# Tuning a nanobody against an archaeal VapC toxin

The target is an archaeal VapC family toxin from a type II toxin-antitoxin system. The binding site is almost entirely helical, mixing hydrophobic side chains with several glutamates and an arginine.

Target sequence: MPYVYDTYAVLEYLSGNRRYARYFEEDYGFLTVLNLMEVYYAVLTRFGEEAAEEAYSAAATFLLEFGEEDVKEAMKLRFKLRRRGLNISYADALGYHLSLKLKVKFLTGDIVFKGLENVKFVR

The binder is a 122-residue nanobody, starting from: EVQLVESGGGVVQPGGSLRLSCAASGFSFRLSKLYWYRQAAGIERELIASIRVTGRIKYVDSVKGRFTISRDNSENTMYLQMNSLRAEDTGLYYCARAYVLNLDGNEDYVYWGQGTLVTVSS

Co-folded model of the target and the binder:
Amino acid sequence: MPYVYDTYAVLEYLSGNRRYARYFEEDYGFLTVLNLMEVYYAVLTRFGEEAAEEAYSAAATFLLEFGEEDVKEAMKLRFKLRRRGLNISYADALGYHLSLKLKVKFLTGDIVFKGLENVKFVR
Amino acid sequence: EVQLVESGGGVVQPGGSLRLSCAASGFSFRLSKLYWYRQAAGIERELIASIRVTGRIKYVDSVKGRFTISRDNSENTMYLQMNSLRAEDTGLYYCARAYVLNLDGNEDYVYWGQGTLVTVSS
């Protein structure tokens, strides 16, 4: 079954964390340009531009496009979760929305998602 | 199971050529950094060539201009074309796989093949 990946899961896989290996090598999944943005920046700041280009290139193979309605629905979802005291990034809101829409699980290591429906929590 | 199987080694005279192959399975080949290492008798393995996910290539000075690394993601196979071979190139040649964010030369988290023997002698 496919997953929608959060940025943390991608970075952990690319760093060799075997707890994430099966989700990228046996299963497959999707992410958005917002995740690519976060991956590039996180790697750039820690390892420099060469590493960031490599990480971006690897992660880009999972890119899923989304439309205007996905943007609006993701932001409404983020708004509802914030009223419950759950603060998530724009990228996670979009990814989680897409996971719900596509009826595939959102793969995340962020504890904020532990206990939400349609989540595969790995940490 | 991660598997890396080298082939193409053999005996060749100085100035000759060999093409090594590395067939891979059990991991995401296209998302991996790939390396060639070699080990001469009595010394530690040395990293001699690497190829990144982006296709960026690096060589050690001793092989630069003589060896060419390449990868074919559709066949999960990496190659090392070795030209102008010298006696000092004699050794056991290993292919290896690492994750994108592992540092070059860090043997932790590197997966190895069994090696293929290259002998350069007159």

All structures and binding changes here are computed predictions, not experimental observations. Residues are numbered sequentially along each chain, without an antibody numbering scheme. Each variant carries replacements in the binder and is compared with the reference, the best design so far.

## R97Y, Y99N and V100T

Q: What do R97Y, Y99N and V100T do in CDR3?

A: They are predicted to destabilize the complex severely. In the reference, R97 forms a salt bridge with target E25, Y99 lies against target Y13 and G16, and V100 meets target L14 and E54. The variant has no reliable pose, so lost charge pairing and hydrophobic surface are only plausible causes.

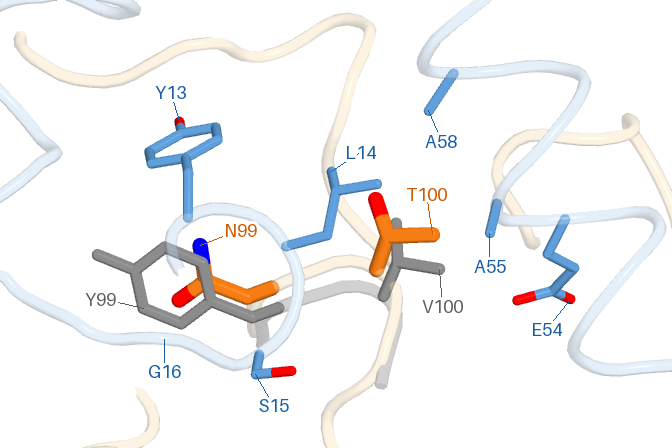
V100T and Y99N near target Y13, L14, G16 and E54, with old side chains gray, new ones orange and target residues blue. In every panel, a dashed line is a polar contact in that particular model; the text counts only contacts that most of the models share.

## F29L and Y109N

Q: How do F29L in CDR1 and Y109N in CDR3 fare?

A: They come out ahead in the prediction and enter the reference. Position 29 makes no lasting target contact either way, and N109 only grazes target S15 and G16, where tyrosine had no steady partner. Elsewhere, binder L103 gains contact with target F47, while binder S28 leaves target E25. The benefit may be indirect, through loop shape.

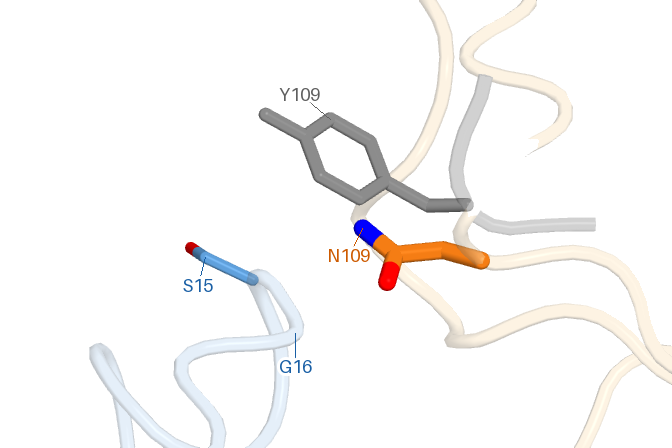
Y109N beside target S15 and G16.

## L31F and V53A

Q: What happens with L31F in CDR1 and V53A in CDR2?

A: Computed binding goes down sharply. L31 normally rests on target A58 and F62, and V53 on target S57 and A58. The variant cannot be placed confidently. Phenylalanine may crowd this patch, or alanine may leave it underfilled.

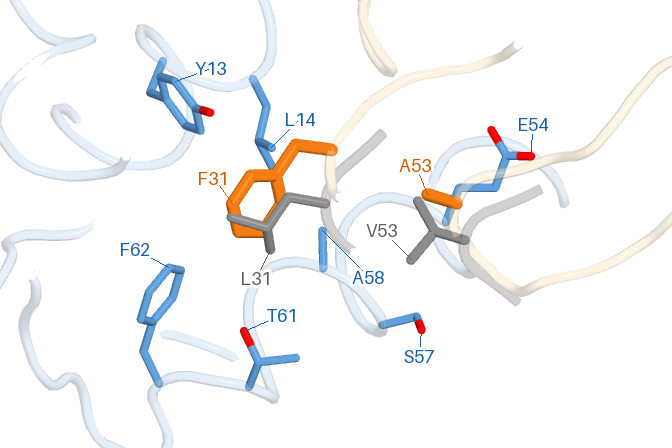
L31F and V53A near target S57, A58 and F62.

## R52S, Y99F and N102D

Q: What follows from R52S in CDR2 with Y99F and N102D in CDR3?

A: The set is predicted to be neutral, and the reference stays. S52 hydrogen-bonds to target E54, replacing arginine's packing. F99 keeps the contacts with target Y13 and G16 but lacks the hydroxyl to bond to target E25. Position 102 remains peripheral, and binder N109 gains a hydrogen bond to target R18. Gains and losses may cancel.

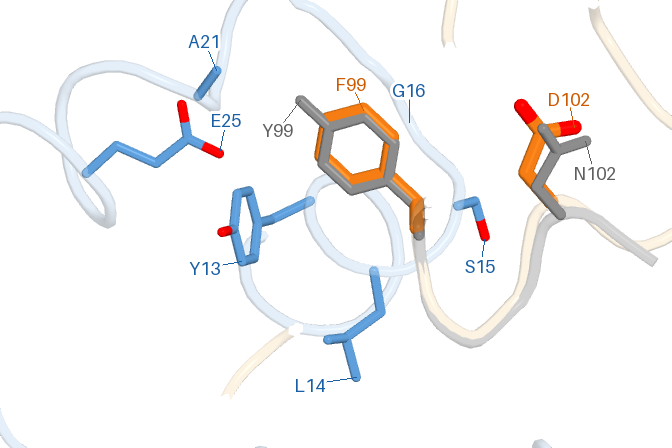
Y99F and N102D near target Y13, L14, S15, G16 and E25.

## R30Q, L31H and V100Y

Q: How does the complex respond to R30Q, L31H and V100Y?

A: They are expected to hurt badly, and no dependable pose emerges. In the reference, R30 leans on target T61, L31 on target A58 and F62, and V100 on target L14 and E54. Histidine may be too polar for its patch, and tyrosine too large for valine's space.

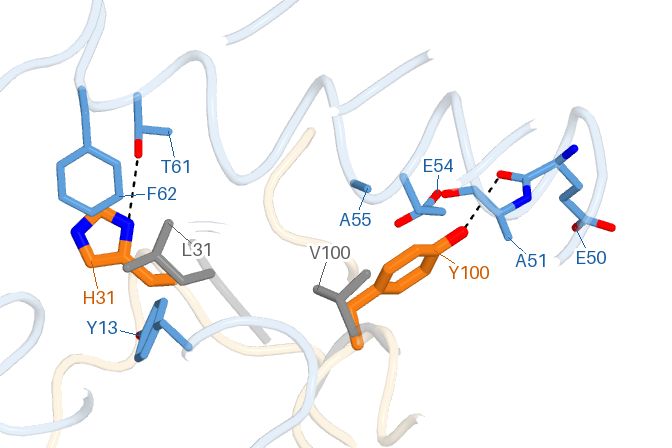
V100Y and L31H near target Y13, E54, T61 and F62.

## R52P and T54V

Q: What about R52P and T54V, both in CDR2?

A: The pair comes out behind in the prediction. P52 hardly reaches target E54. V54 still fits against the helix but loses threonine's hydrogen bond to that glutamate, and binder R56 loses its salt bridge to target E50. This acidic stretch seems to prefer polar partners, though proline could also distort the loop.

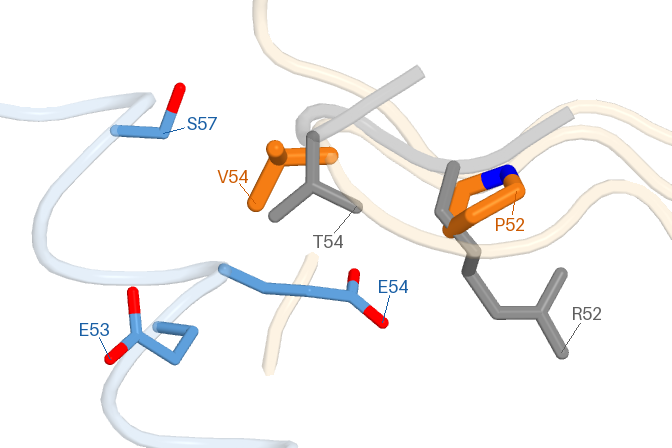
T54V and R52P beside target E53, E54 and S57.

## R30V, L31F and T54N

Q: Where do R30V, L31F and T54N leave the design?

A: Far behind in the prediction, without a trustworthy pose. The original residues contact target T61, the target A58/F62 patch and target E53/E54, respectively. L31F again accompanies a large loss, suggesting that a ring fits poorly, although it is never tested alone.

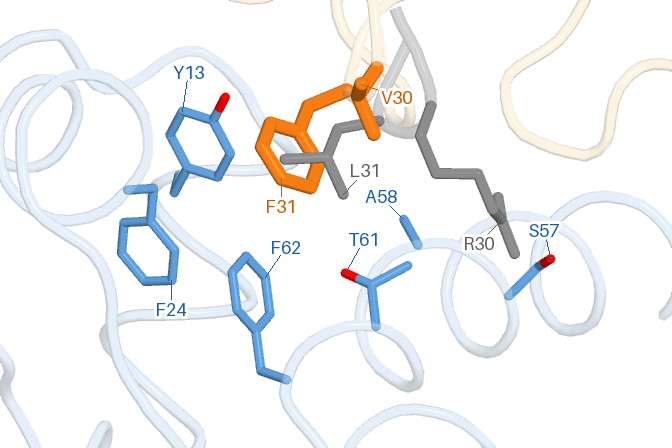
L31F and R30V near target A58, T61 and F62.

## V53Y and V100Y

Q: What is the effect of V53Y and V100Y?

A: They are predicted to be strongly deleterious. Both valines sit against helices, V53 at target S57 and A58, and V100 at target L14 and E54. Tyrosines could hold the surfaces apart, but there is no reliable pose to confirm this.

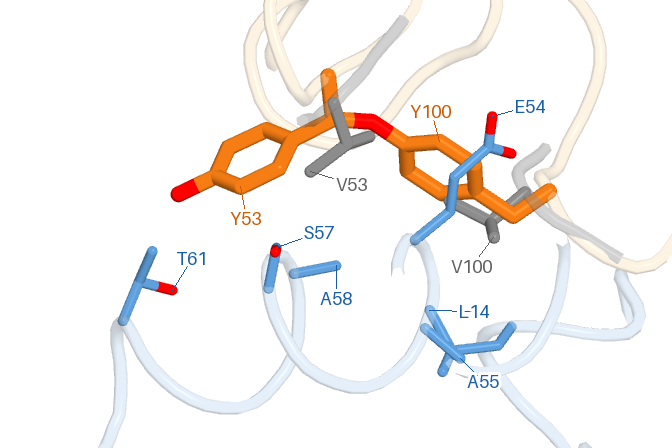
V53Y and V100Y near target L14, E54, S57 and A58.

## R52S, Y99F and V100D

Q: What if R52S and Y99F come with V100D?

A: Computed binding falls steeply, and the pose becomes uncertain. R52S and Y99F were tolerated alongside N102D, so suspicion falls on V100D. It would put a negative charge beside the target's hydrophobic L14 and acidic E54, a poor match for both.

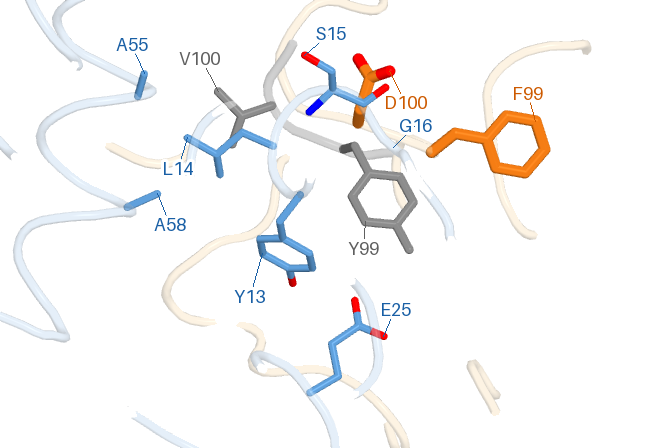
Y99F and V100D, laid onto the earlier design's pose, near target Y13, L14 and E25.

## L31G and R97W

Q: How do L31G and R97W compare with the reference?

A: They are predicted to destabilize the complex greatly, leaving no credible pose. Glycine removes the side chain that covers target A58 and F62, and tryptophan cannot form a salt bridge with target E25. Either loss could matter.

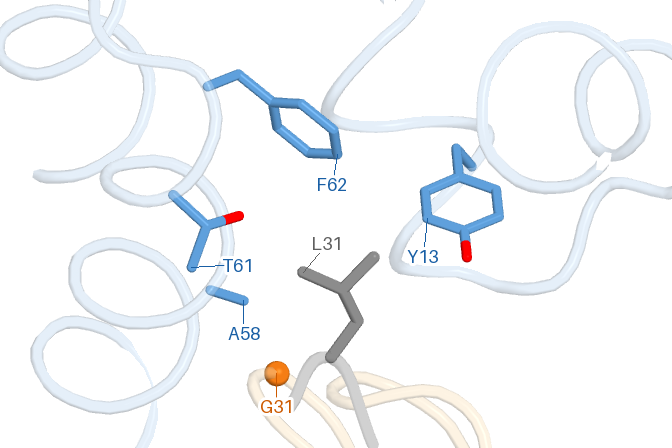
L31G near target Y13, A58, T61 and F62.

## V100H and N109S

Q: What comes of V100H and N109S in CDR3?

A: The pair is expected to hurt considerably, and the binder's placement is unresolved. N109 only brushes target S15 and G16, whereas V100 nestles against target L14 and E54. The larger, more polar histidine is therefore the likelier cause.

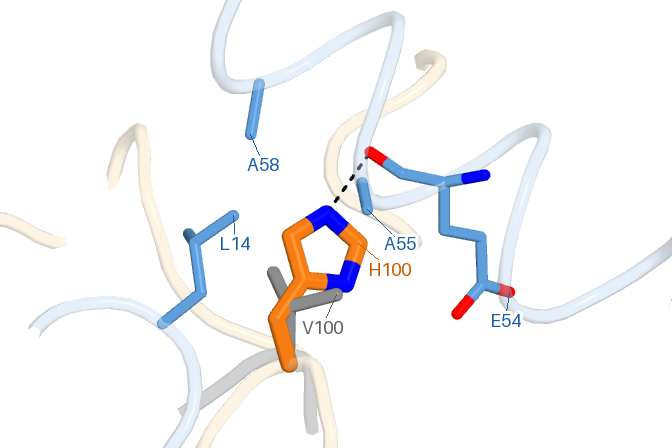
V100H near target L14, E54, A55 and A58.

## R56E and R97F

Q: What happens when two arginines change, through R56E and R97F?

A: Computed binding goes down. Both salt bridges disappear: E56 in CDR2 now faces the like charge of target E50, and F97 leaves target E25 without finding another partner. Binder L31 also slips off target F62, and binder Y99 off target Y13. New contacts with target R18 and E54 apparently do not compensate.

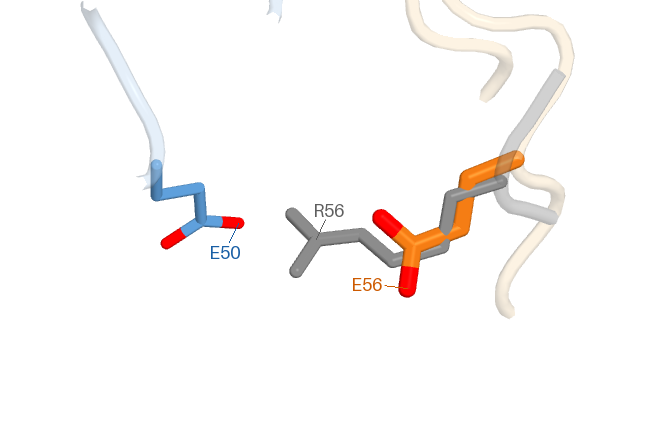
R56E beside target E50.

## R30S, L31I and R52S

Q: What do R30S, L31I and R52S do together?

A: They are predicted to stabilize the complex, and this variant becomes the reference. I31 keeps contact with target A58 and exchanges target F62 for Y13 and T61. S30 only skims target T61, while S52 hydrogen-bonds to target E54. Isoleucine has leucine's size but branches nearer the backbone, which may suit this patch, though its contribution is not isolated.

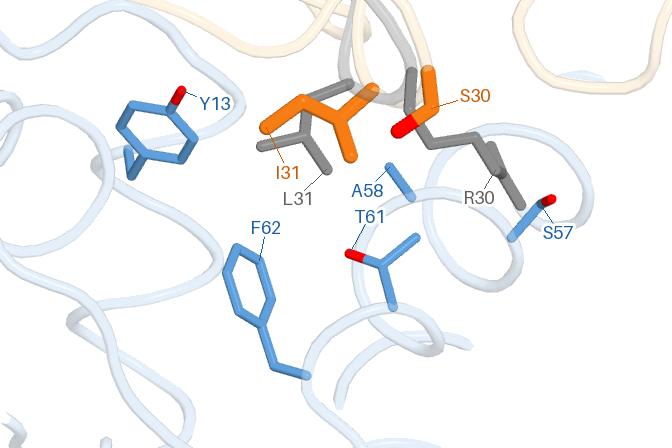
L31I and R30S near target Y13, A58, T61 and F62.

## S30N and Y111W

Q: How do S30N in CDR1 and Y111W in CDR3 perform?

A: Computed binding is about level, so neither is kept. Position 30 stays at the fringe of target T61. W111 lies against target R18 where tyrosine made a hydrogen bond, perhaps an even trade.

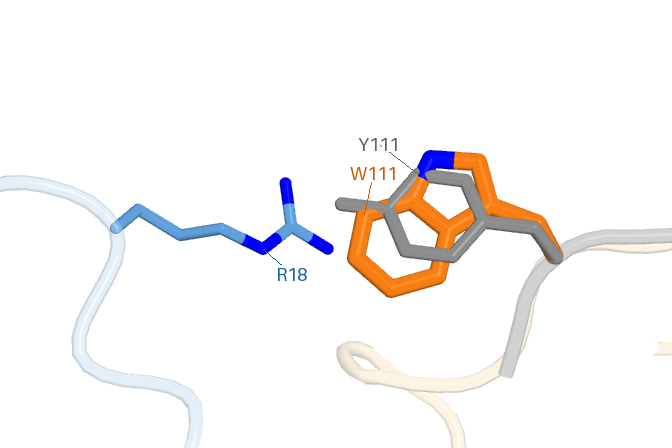
Y111W beside target R18.

## I31L and N109Y

Q: What if I31L and N109Y restore two starting residues?

A: The reversal is predicted to be deleterious. L31 returns to target A58 and F62, giving up target Y13 and T61. Either residue at 109 rests on target G16, so the contacts hint that position 31 makes the difference.

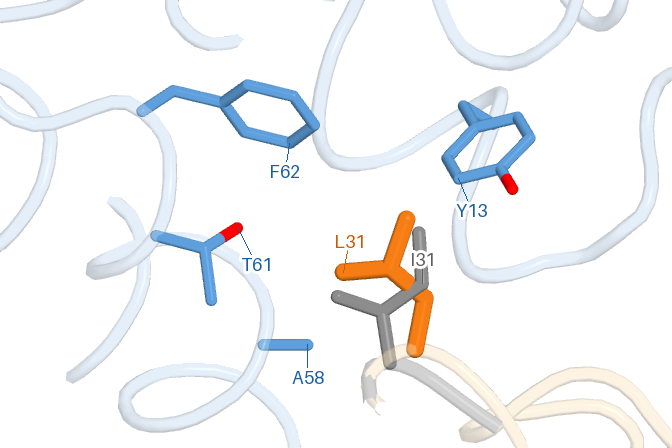
I31L near target Y13, A58, T61 and F62.

## L101F and L103W

Q: What do the aromatic replacements L101F and L103W do in CDR3?

A: They come out far behind in the prediction. F101 keeps the backbone hydrogen bond to target L14 and adds target L11, F47 and A55 to its neighbors. W103 spreads from target F47 to L11, S15 and R46. However, binder Y99 loses its hydrogen bond to target E25, as does binder D108 to target R18. The rings may displace the rest of the loop, at a cost that broader contact does not repay.

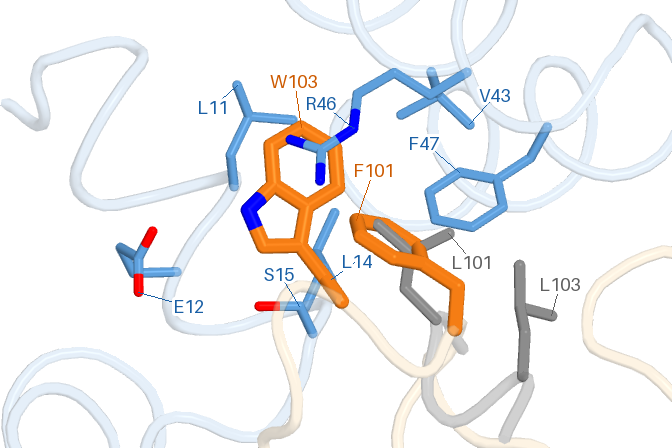
L101F and L103W near target L11, L14, S15, V43, R46 and F47.

## K33L and A98S

Q: What is the outcome of K33L in CDR1 with A98S in CDR3?

A: They are predicted to be beneficial, and both join the reference. Neither position steadily touches the target before or after, although binder I31 now also reaches target F62. An effect on loop shape is possible, but the contacts do not establish the cause.

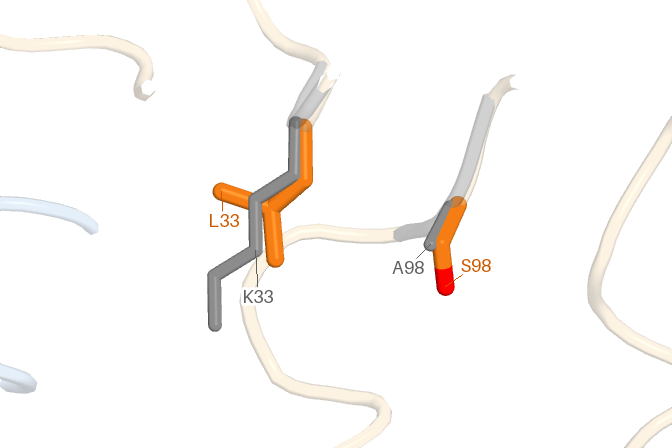
K33L and A98S, with no target residue close enough to draw.

## The resulting design

The best design carries F29L, R30S, L31I, K33L, R52S, A98S and Y109N. It comes out far ahead of the start in the prediction, with a confidently modelled interface.

Final sequence: EVQLVESGGGVVQPGGSLRLSCAASGFSLSISLLYWYRQAAGIERELIASISVTGRIKYVDSVKGRFTISRDNSENTMYLQMNSLRAEDTGLYYCARSYVLNLDGNEDNVYWGQGTLVTVSS

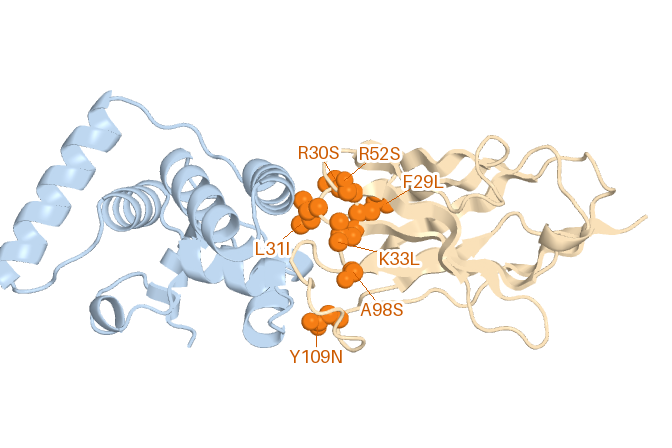
The whole final complex, with the target pale blue, the binder pale orange and side chains that differ from the start as orange spheres.

## What this target wants from a binder

The predictions favor compact aliphatic side chains against the helices: I31 at target Y13, A58, T61 and F62, V53 at target S57 and A58, and V100 at target L14 and E54. Leucines suit positions 101 and 103, with L101 bonding backbone to backbone with target L14 and L103 covering target F47.

Around this core, they favor partners for the charged residues. Binder R56 and R97 pair with target E50 and E25, respectively, and the small polar S52 and T54 hydrogen-bond to target E54. There seems to be more latitude at 99 (tyrosine or phenylalanine), 111 (tyrosine or tryptophan) and the peripheral position 30.

Because replacements come in groups, these preferences are inferences. The predictions argue against rings or glycine at 31, alanine or tyrosine at 53, polar or bulky residues at 100, paired aromatics at 101 and 103, and giving up the arginines at 56 and 97.